# Antibody replacements at an acidic site on a CENP-V/GFA protein

This site on a bacterial CENP-V/GFA domain-containing protein posed a problem of mixed chemistry. Carboxylates, which are costly to strip of water, lay beside methionine and aromatic side chains, and an antibody Fv had to accommodate both.

Target: MAERTYHGTCHCGRVAFELRMDPLATQLRKCNCSYCMKAGYKKALMPFDTLTITRGAASLGTYHADPSAWPPGTIDHYFCPSCGVQTFSRGELDEMGGEFWAVNLACLDDLPAASLGAMEVVYEDGRNDRQDRAPEITAYL

Starting Fv: VH: QVQLVQSGAEVKKPGSSVKVSCKASGGNFTRYILHWVRQAPGQGLEWIGRISPSKGTANYNQKFKGRATITADKSTSTAYMELSSLRSEDTAVYYCARLVFFVKKPSNYWGQGTLVTVSS VL: QIQLTQSPSSLSASVGDRVTITCSASSSVGSVYWYQQKPGKAPKAWIYYTSYLVSGVPSRFSGSGSGTDYTLTISSLQPEDFATYYCQQFYRRPRTFGGGTKVEIK

Folding the sequences together gives this model.
Amino acid sequence: MAERTYHGTCHCGRVAFELRMDPLATQLRKCNCSYCMKAGYKKALMPFDTLTITRGAASLGTYHADPSAWPPGTIDHYFCPSCGVQTFSRGELDEMGGEFWAVNLACLDDLPAASLGAMEVVYEDGRNDRQDRAPEITAYL
Amino acid sequence: QVQLVQSGAEVKKPGSSVKVSCKASGGNFTRYILHWVRQAPGQGLEWIGRISPSKGTANYNQKFKGRATITADKSTSTAYMELSSLRSEDTAVYYCARLVFFVKKPSNYWGQGTLVTVSS
Amino acid sequence: QIQLTQSPSSLSASVGDRVTITCSASSSVGSVYWYQQKPGKAPKAWIYYTSYLVSGVPSRFSGSGSGTDYTLTISSLQPEDFATYYCQQFYRRPRTFGGGTKVEIK
Repeated sequence: MAERTYHGTCHCGRVAFELRMDPLATQLRKCNCSYCMKAGYKKALMPFDTLTITRGAASLGTYHADPSAWPPGTIDHYFCPSCGVQTFSRGELDEMGGEFWAVNLACLDDLPAASLGAMEVVYEDGRNDRQDRAPEITAYL
Repeated sequence: QVQLVQSGAEVKKPGSSVKVSCKASGGNFTRYILHWVRQAPGQGLEWIGRISPSKGTANYNQKFKGRATITADKSTSTAYMELSSLRSEDTAVYYCARLVFFVKKPSNYWGQGTLVTVSS
Repeated sequence: QIQLTQSPSSLSASVGDRVTITCSASSSVGSVYWYQQKPGKAPKAWIYYTSYLVSGVPSRFSGSGSGTDYTLTISSLQPEDFATYYCQQFYRRPRTFGGGTKVEIK
């Protein structure tokens, strides 16, 4: 499968974006940290130049979470303030090569369910700051 | 293919400065940060700092703060590391490196190294 | 800063031997990264995120560990594996490397 442009929105449509992605070259990451649990985050980590906000950039809600073992100010979560949907997050980590997006793949309107279901799943024990390990229990993620 | 090509070896006197270049080709220079790492003869690896070419911002190992300056020139796809007030213990091979791990196809490239010899 | 202590600093081994290299951190890290370096050459990324092999690394290599204690294992040493191996952490700045483990032919 090759890289193609996918189109994402929040639920009400006030926020929209494009994402260049090859699903077979991308991991679907499931994290048990408190934020990811509450958001139900179907997370993909993507190079910074692969996502473009096409609608609603000026009106996005921002949540800066500081409960991580990562340096403070590393991750900003963006959501639609009208419908509450968490769309993507912006981070900066050296092991990611600098700036990156975390993208909620549930927001992609044109990613077929078969394609999403075929993605490699990686579990992260973010509750214990062990992103390199799956947590003991993964069935609820 | 990404390639990182560094400037040639230098011999310097104590108290002087050296500026090592690292030219990137075959990839997007501004997409990823670039690290600088050195290795003294017979010794291990030591991280100097890194730069975001898109932002132009650098972070340094505190050991080198005040002596090291890392910069990038987007127009030539070239990063620079300058080390001032040189001492004999700064004799080392200096490397630039792009170290990107989390993607399914990690992007990991090292320059060939630049030997800097500091002697009276 | 987080100090990484590798053990042993060097070892001699024969082709076919099982080799284990350890990396001990002065405080808990989330993961370690391993590099292989041959004399006169730049290091090469070898293992990332503790246990994932960089593309092209033979399956005889493995990594494991958690917290402060990590290992690199070669299940059956081959002639091309004689090199120095370094561990590294990205958890805290400054980024630090272990002192290296030189694997030599017996």

All structures were modelled, and each effect on binding was a computational judgment of the interface, not a measurement. H: and L: mark the binder's heavy and light chains, each numbered sequentially, while target residues have no prefix. Each mutant was built on and compared with the reference, the best design up to that point.

## R to Q at H:31, R to H at H:50, Y to I at L:91

H:R31 formed a salt bridge with D49, H:R50 bridged E92 and D94, and L:Y91 grazed A69. What these replacements did to predicted binding was reduce it sharply. The mutant could not be placed reliably. Removing two cations from an acidic site was a plausible cause, though no replacement was tested alone.

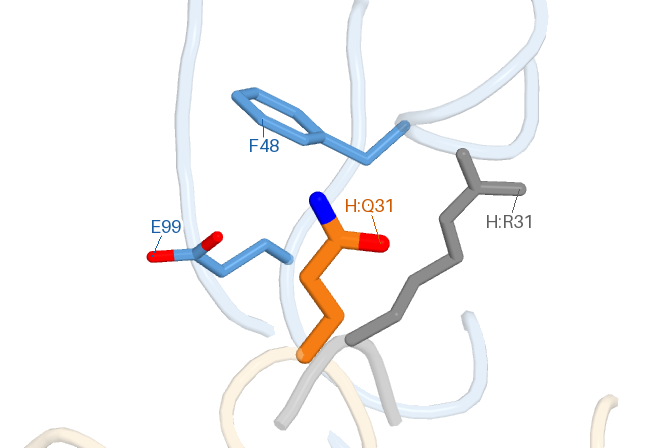
R to Q at H:31 (old side chain gray, new orange) with target F48 and E99 (blue), the old binder overlaid on the new pose. The close-ups each come from a single predicted structure, whose polar contacts are dashed; the text counts only contacts that most of the models share.

## R to Y at H:50, K to E at H:55, R to K at L:93

All three original residues formed salt bridges: H:R50 with E92 and D94, H:K55 with E92 and E99, and L:R93 with D94. Checked in silico, the mutant looked like a major downgrade. No dependable pose emerged, perhaps because CDR-H2 had lost two positive charges and gained a carboxylate.

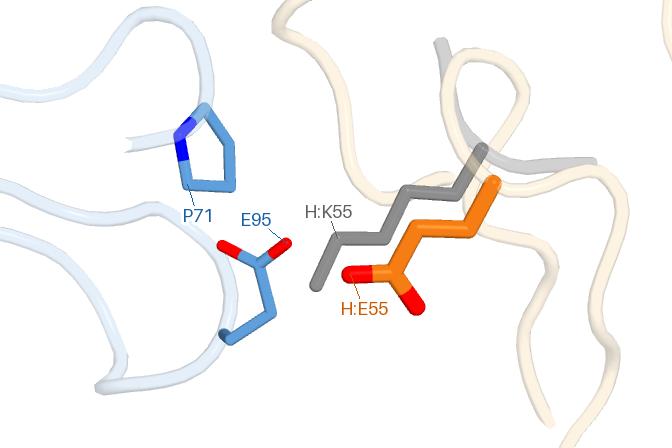
K to E at H:55 with P71 and E95, the old binder overlaid on the new pose.

## S to G at position L:31

L:S31, in CDR-L1, brushed D132. Glycine weakened predicted affinity for the target. It kept the same marginal contact, so the contacts offered no clear explanation; a more flexible loop was one possibility.

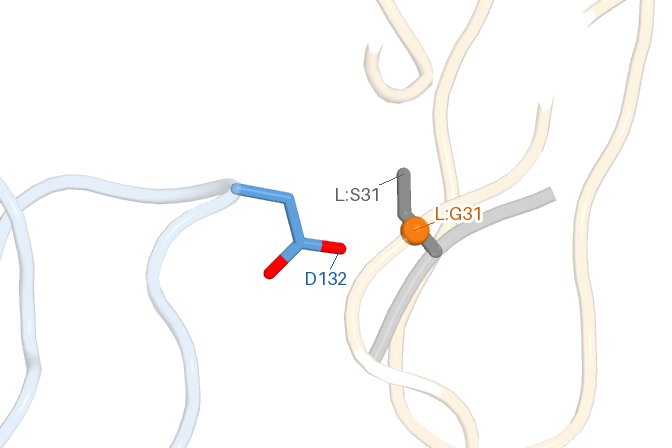
S to G at L:31, with D132.

## R to E at position L:93

L:R93, in CDR-L3, paired with D94. Our calculations indicated that glutamate was about neutral toward complex formation. L:E93 put a like charge near D94, while H:F102 gained contact with target F100. The salt bridge seemed dispensable, possibly because H:R50 and L:R95 also paired with D94.

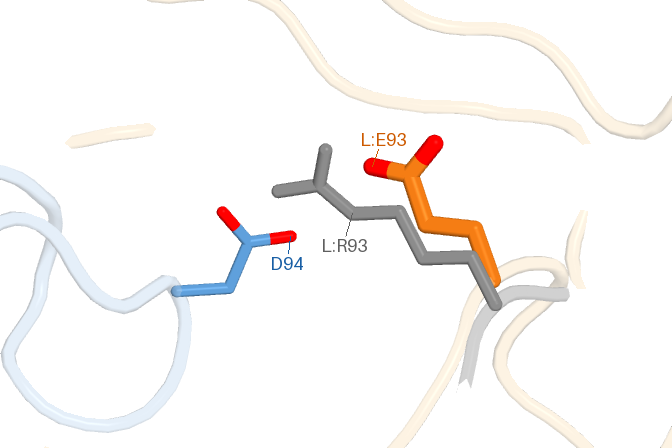
R to E at L:93, with D94.

## V to L at H:103, S to R at L:31, Y to R at L:52

H:V103 had no consistent partner, while L:S31 and L:Y52 only skimmed D132 and V122, respectively. The effect on predicted binding was to improve it, and this mutant became the reference.

L:R31 formed a salt bridge with E95, lay against W70 and hydrogen-bonded to the A69 backbone. L:R52 met D132 and bonded to the Q131 backbone, despite the nearby positive charge of R29. H:L103 lightly touched Q27, L45 and M96, and neighbouring H:F102 traded L45 for W70 and a backbone hydrogen bond to R29. Long cations reaching acidic residues probably helped, but the credit could not be divided.

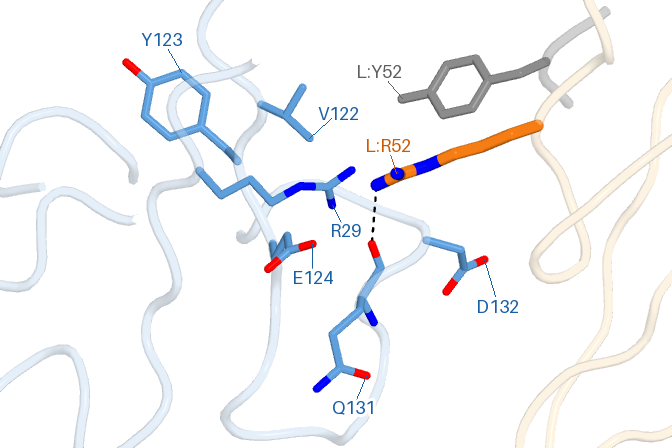
Y to R at L:52, with R29, V122, Q131 and D132.

## F to M at H:102, R to F at L:31, F to Y at L:90

H:F102 rested against W70, E95 and M96, L:R31 engaged A69, W70 and E95, and L:F90 covered D94 and E95. In silico, the combination looked like a wash and was not kept. H:M102 contacted L45, E95 and M96, L:F31 met W70 and D132, and L:Y90 added hydrogen bonds with D94 and W70. These may have offset the lost E95 salt bridge.

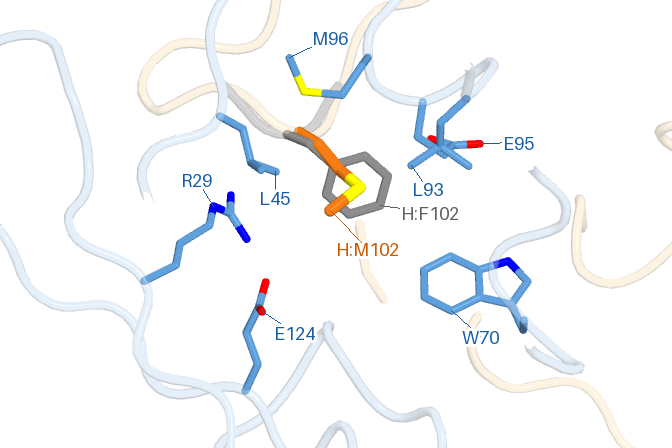
F to M at H:102, with L45, W70, E95 and M96.

## R to K at position H:31

H:R31, in CDR-H1, bridged D49 and leaned on P47, close to R20. Lysine lowered computed affinity. It still touched D49 but lost the salt bridge and the P47 contact, suggesting that charge alone did not reproduce arginine's reach and shape.

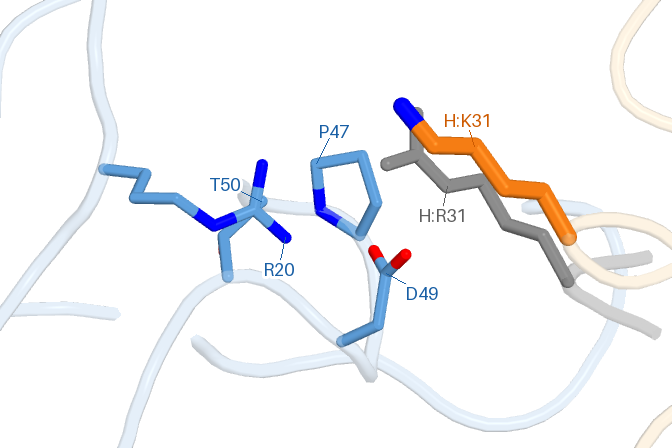
R to K at H:31, with R20, P47, D49 and T50.

## R to H at H:31, L to A at H:99, F to M at H:102

H:R31 engaged P47 and D49, H:L99 grazed D94 and E95, and H:F102 lay against W70, E95 and M96. Our calculations indicated little effect on complex formation, so the reference stood. H:H31 touched F48, H:A99 remained peripheral, and H:M102 gained L45 and a backbone hydrogen bond with E95. Such gains may have balanced the missing D49 bridge.

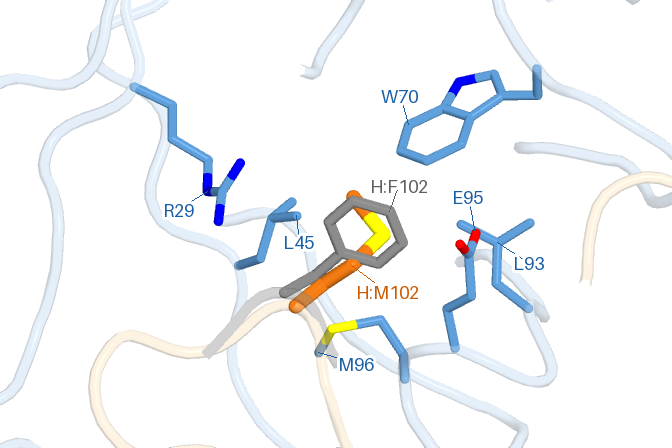
F to M at H:102, with R29, L45, E95 and M96.

## R to K at position L:93

L:R93 still formed its salt bridge with D94. What lysine did to predicted binding was essentially nothing, and it was not retained. L:K93 had no lasting target contact, again suggesting that this bridge contributed little.

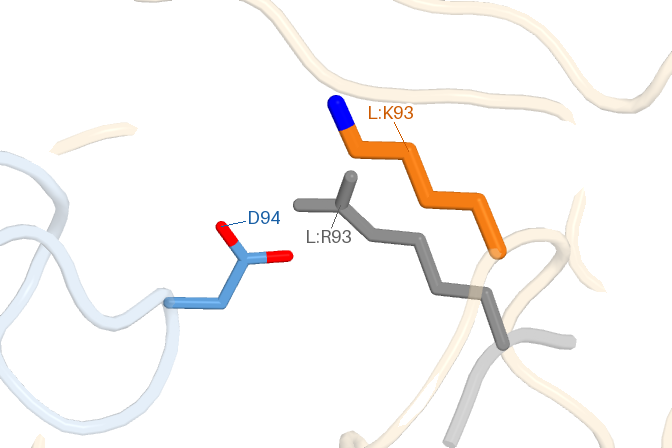
R to K at L:93, with D94.

## F to D at position H:101

H:F101, in CDR-H3, lay against E95, and their backbones shared a hydrogen bond. Checked computationally, aspartate looked like a severe downgrade. The complex had no reliable pose. A carboxylate here probably repelled E95, while losing the ring may have unsettled the loop.

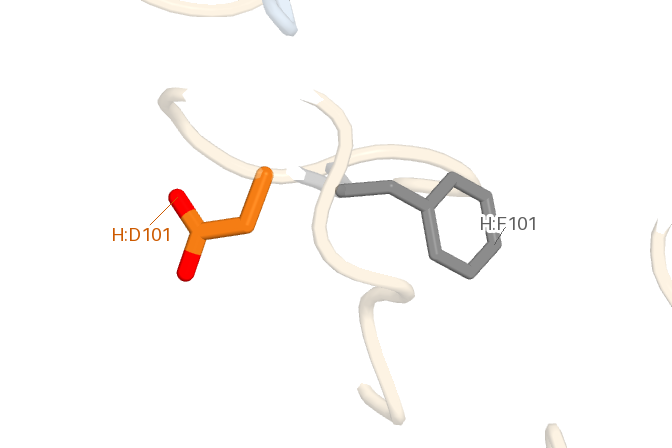
F to D at H:101, the old binder overlaid on the new pose, with no target residue near enough to draw.

## Y to L at position L:49

L:Y49, in CDR-L2, contacted Q131 and D132 and hydrogen-bonded to Q131. Leucine improved predicted affinity and was carried forward. It kept only the D132 contact; elsewhere, H:N28 gained a hydrogen bond to D49 and L:R31 lost its bond to A69. The smaller side chain may have let the Fv settle differently, but local contacts did not explain the gain.

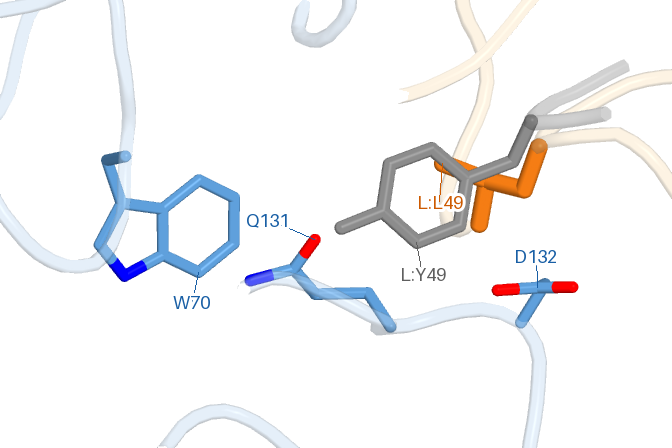
Y to L at L:49, with W70, Q131 and D132.

## R to E at position L:93, on the updated reference

L:R93 paired with D94 in this background too. Our calculations indicated that glutamate favored complex formation, and the mutant became the reference. L:E93 again sat near the like-charged D94, while H:S54 gained contact with F48. The local chemistry did not account for the benefit, and the earlier neutral result suggested that it depended on the intervening replacements.

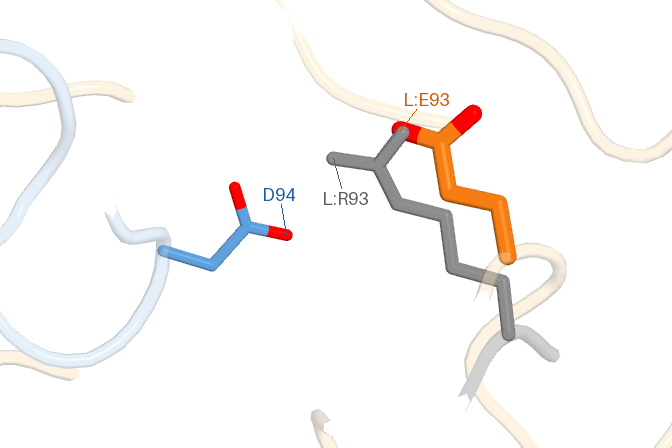
R to E at L:93, with D94.

## L to V at H:99, F to H at H:101, S to N at L:51

H:L99 skimmed D94 and E95, H:F101 bonded to the E95 backbone, and L:S51 hydrogen-bonded to D132. What this set did to modelled binding was reduce it greatly. Both hydrogen bonds disappeared, H:V99 made only glancing contacts, and H:I33 and H:H35 lost their packing against D94. The heavy chain had probably shifted, though no single replacement could be blamed.

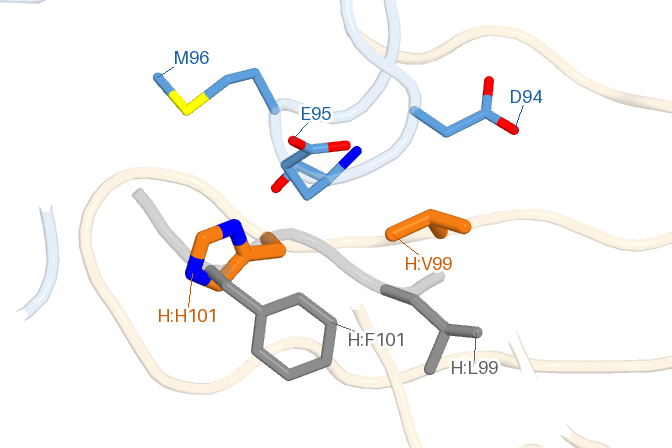
L to V at H:99 and F to H at H:101, with D94, E95 and M96.

## T to S at H:30, L to A at H:99, F to M at H:102

H:T30 brushed F48, H:L99 brushed D94 and E95, and H:F102 sat against W70, E95 and M96. In silico, the mutant looked level with the reference and was set aside. H:S30 and H:A99 stayed marginal, while H:M102 kept the ring's partners and added L45. Methionine again seemed an adequate hydrophobic substitute.

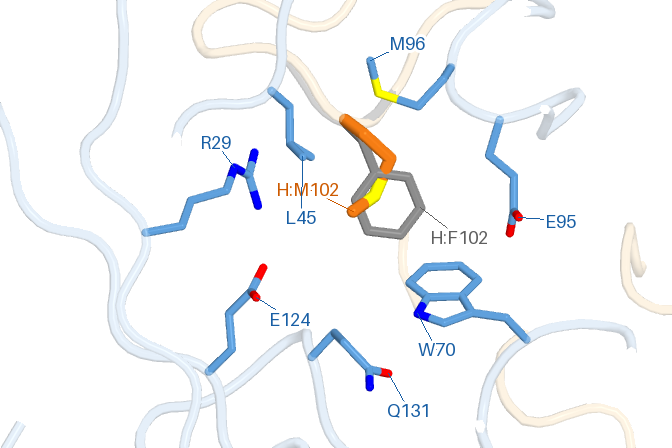
F to M at H:102, with L45, W70, E95 and M96.

## S to I at H:54, F to D at H:102, L to I at H:103

H:S54 touched F48, H:F102 contacted W70, E95 and M96, and H:L103 rested on M96. Together, the replacements weakened predicted affinity drastically. No trustworthy pose remained. Aspartate in a largely hydrophobic spot beside E95 was a likely cause, although it was not isolated.

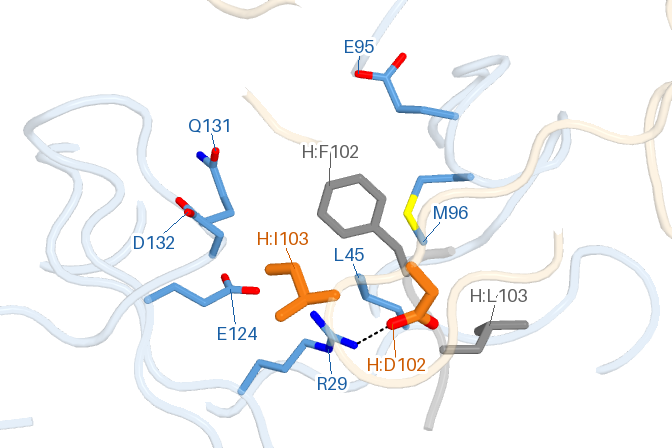
F to D at H:102 and L to I at H:103, with R29, L45, E95 and M96.

## F to R at position L:90

L:F90, in CDR-L3, covered D94 and E95. Our calculations indicated that arginine strongly disfavored complex formation. L:R90 formed a salt bridge with D94, but the ring's packing vanished and H:I33 lost contact with D94. Another cation around that aspartate apparently could not repay the lost fit.

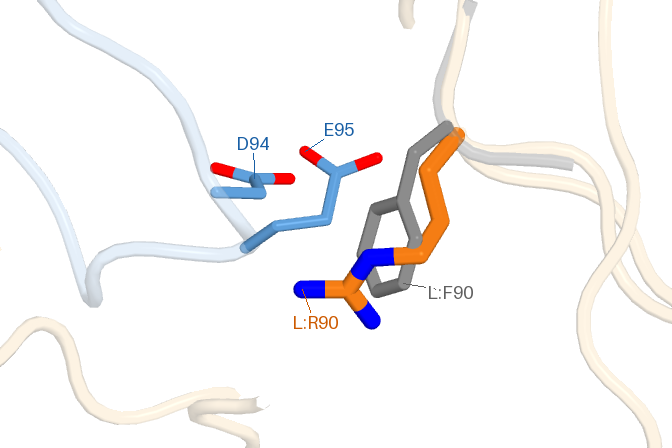
F to R at L:90, with D94 and E95.

## The final design and what the target wanted

The best design carried V to L at H:103, S to R at L:31, Y to L at L:49, Y to R at L:52 and R to E at L:93. Its predicted binding was far better than that of the starting Fv, and its interface was modelled with confidence.

Final Fv: VH: QVQLVQSGAEVKKPGSSVKVSCKASGGNFTRYILHWVRQAPGQGLEWIGRISPSKGTANYNQKFKGRATITADKSTSTAYMELSSLRSEDTAVYYCARLVFFLKKPSNYWGQGTLVTVSS VL: QIQLTQSPSSLSASVGDRVTITCSASSSVGRVYWYQQKPGKAPKAWIYLTSRLVSGVPSRFSGSGSGTDYTLTISSLQPEDFATYYCQQFYREPRTFGGGTKVEIK

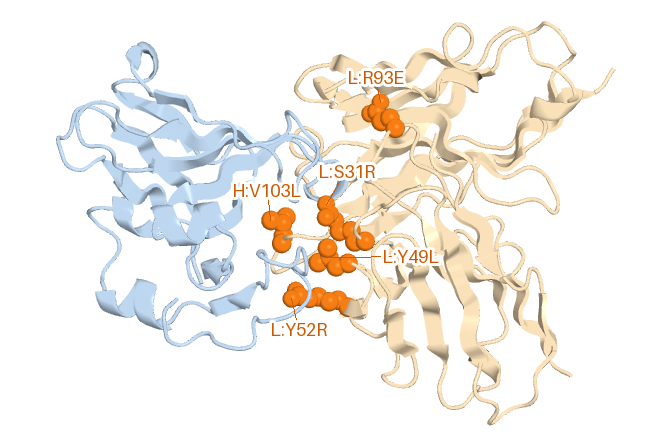
The final complex, with the target pale blue, the binder pale orange and the replaced side chains as orange spheres.

The predictions favored a binder that surrounded the target's E92 to E99 stretch with both cations and hydrophobic side chains. H:R50, H:K55, L:R31 and L:R95 paired with its acids, while H:I33 and H:F101 bonded to its backbone. Packing was best served by an aromatic ring at L:90 and phenylalanine or methionine at H:102, with H:L103 alongside on M96. At the edges, the models preferred arginine to lysine at H:31 near D49, and leucine to tyrosine at L:49, while L:S51 and L:R52 held D132 and H:K104 paired with E120.

The predictions argued against acids at H:101 and, less directly, against an acid at H:102 or removal of the CDR-H2 cations. They did not reward positive charge everywhere: L:93 did as well or better with glutamate, and a salt bridge at L:90 was a poor exchange for the ring.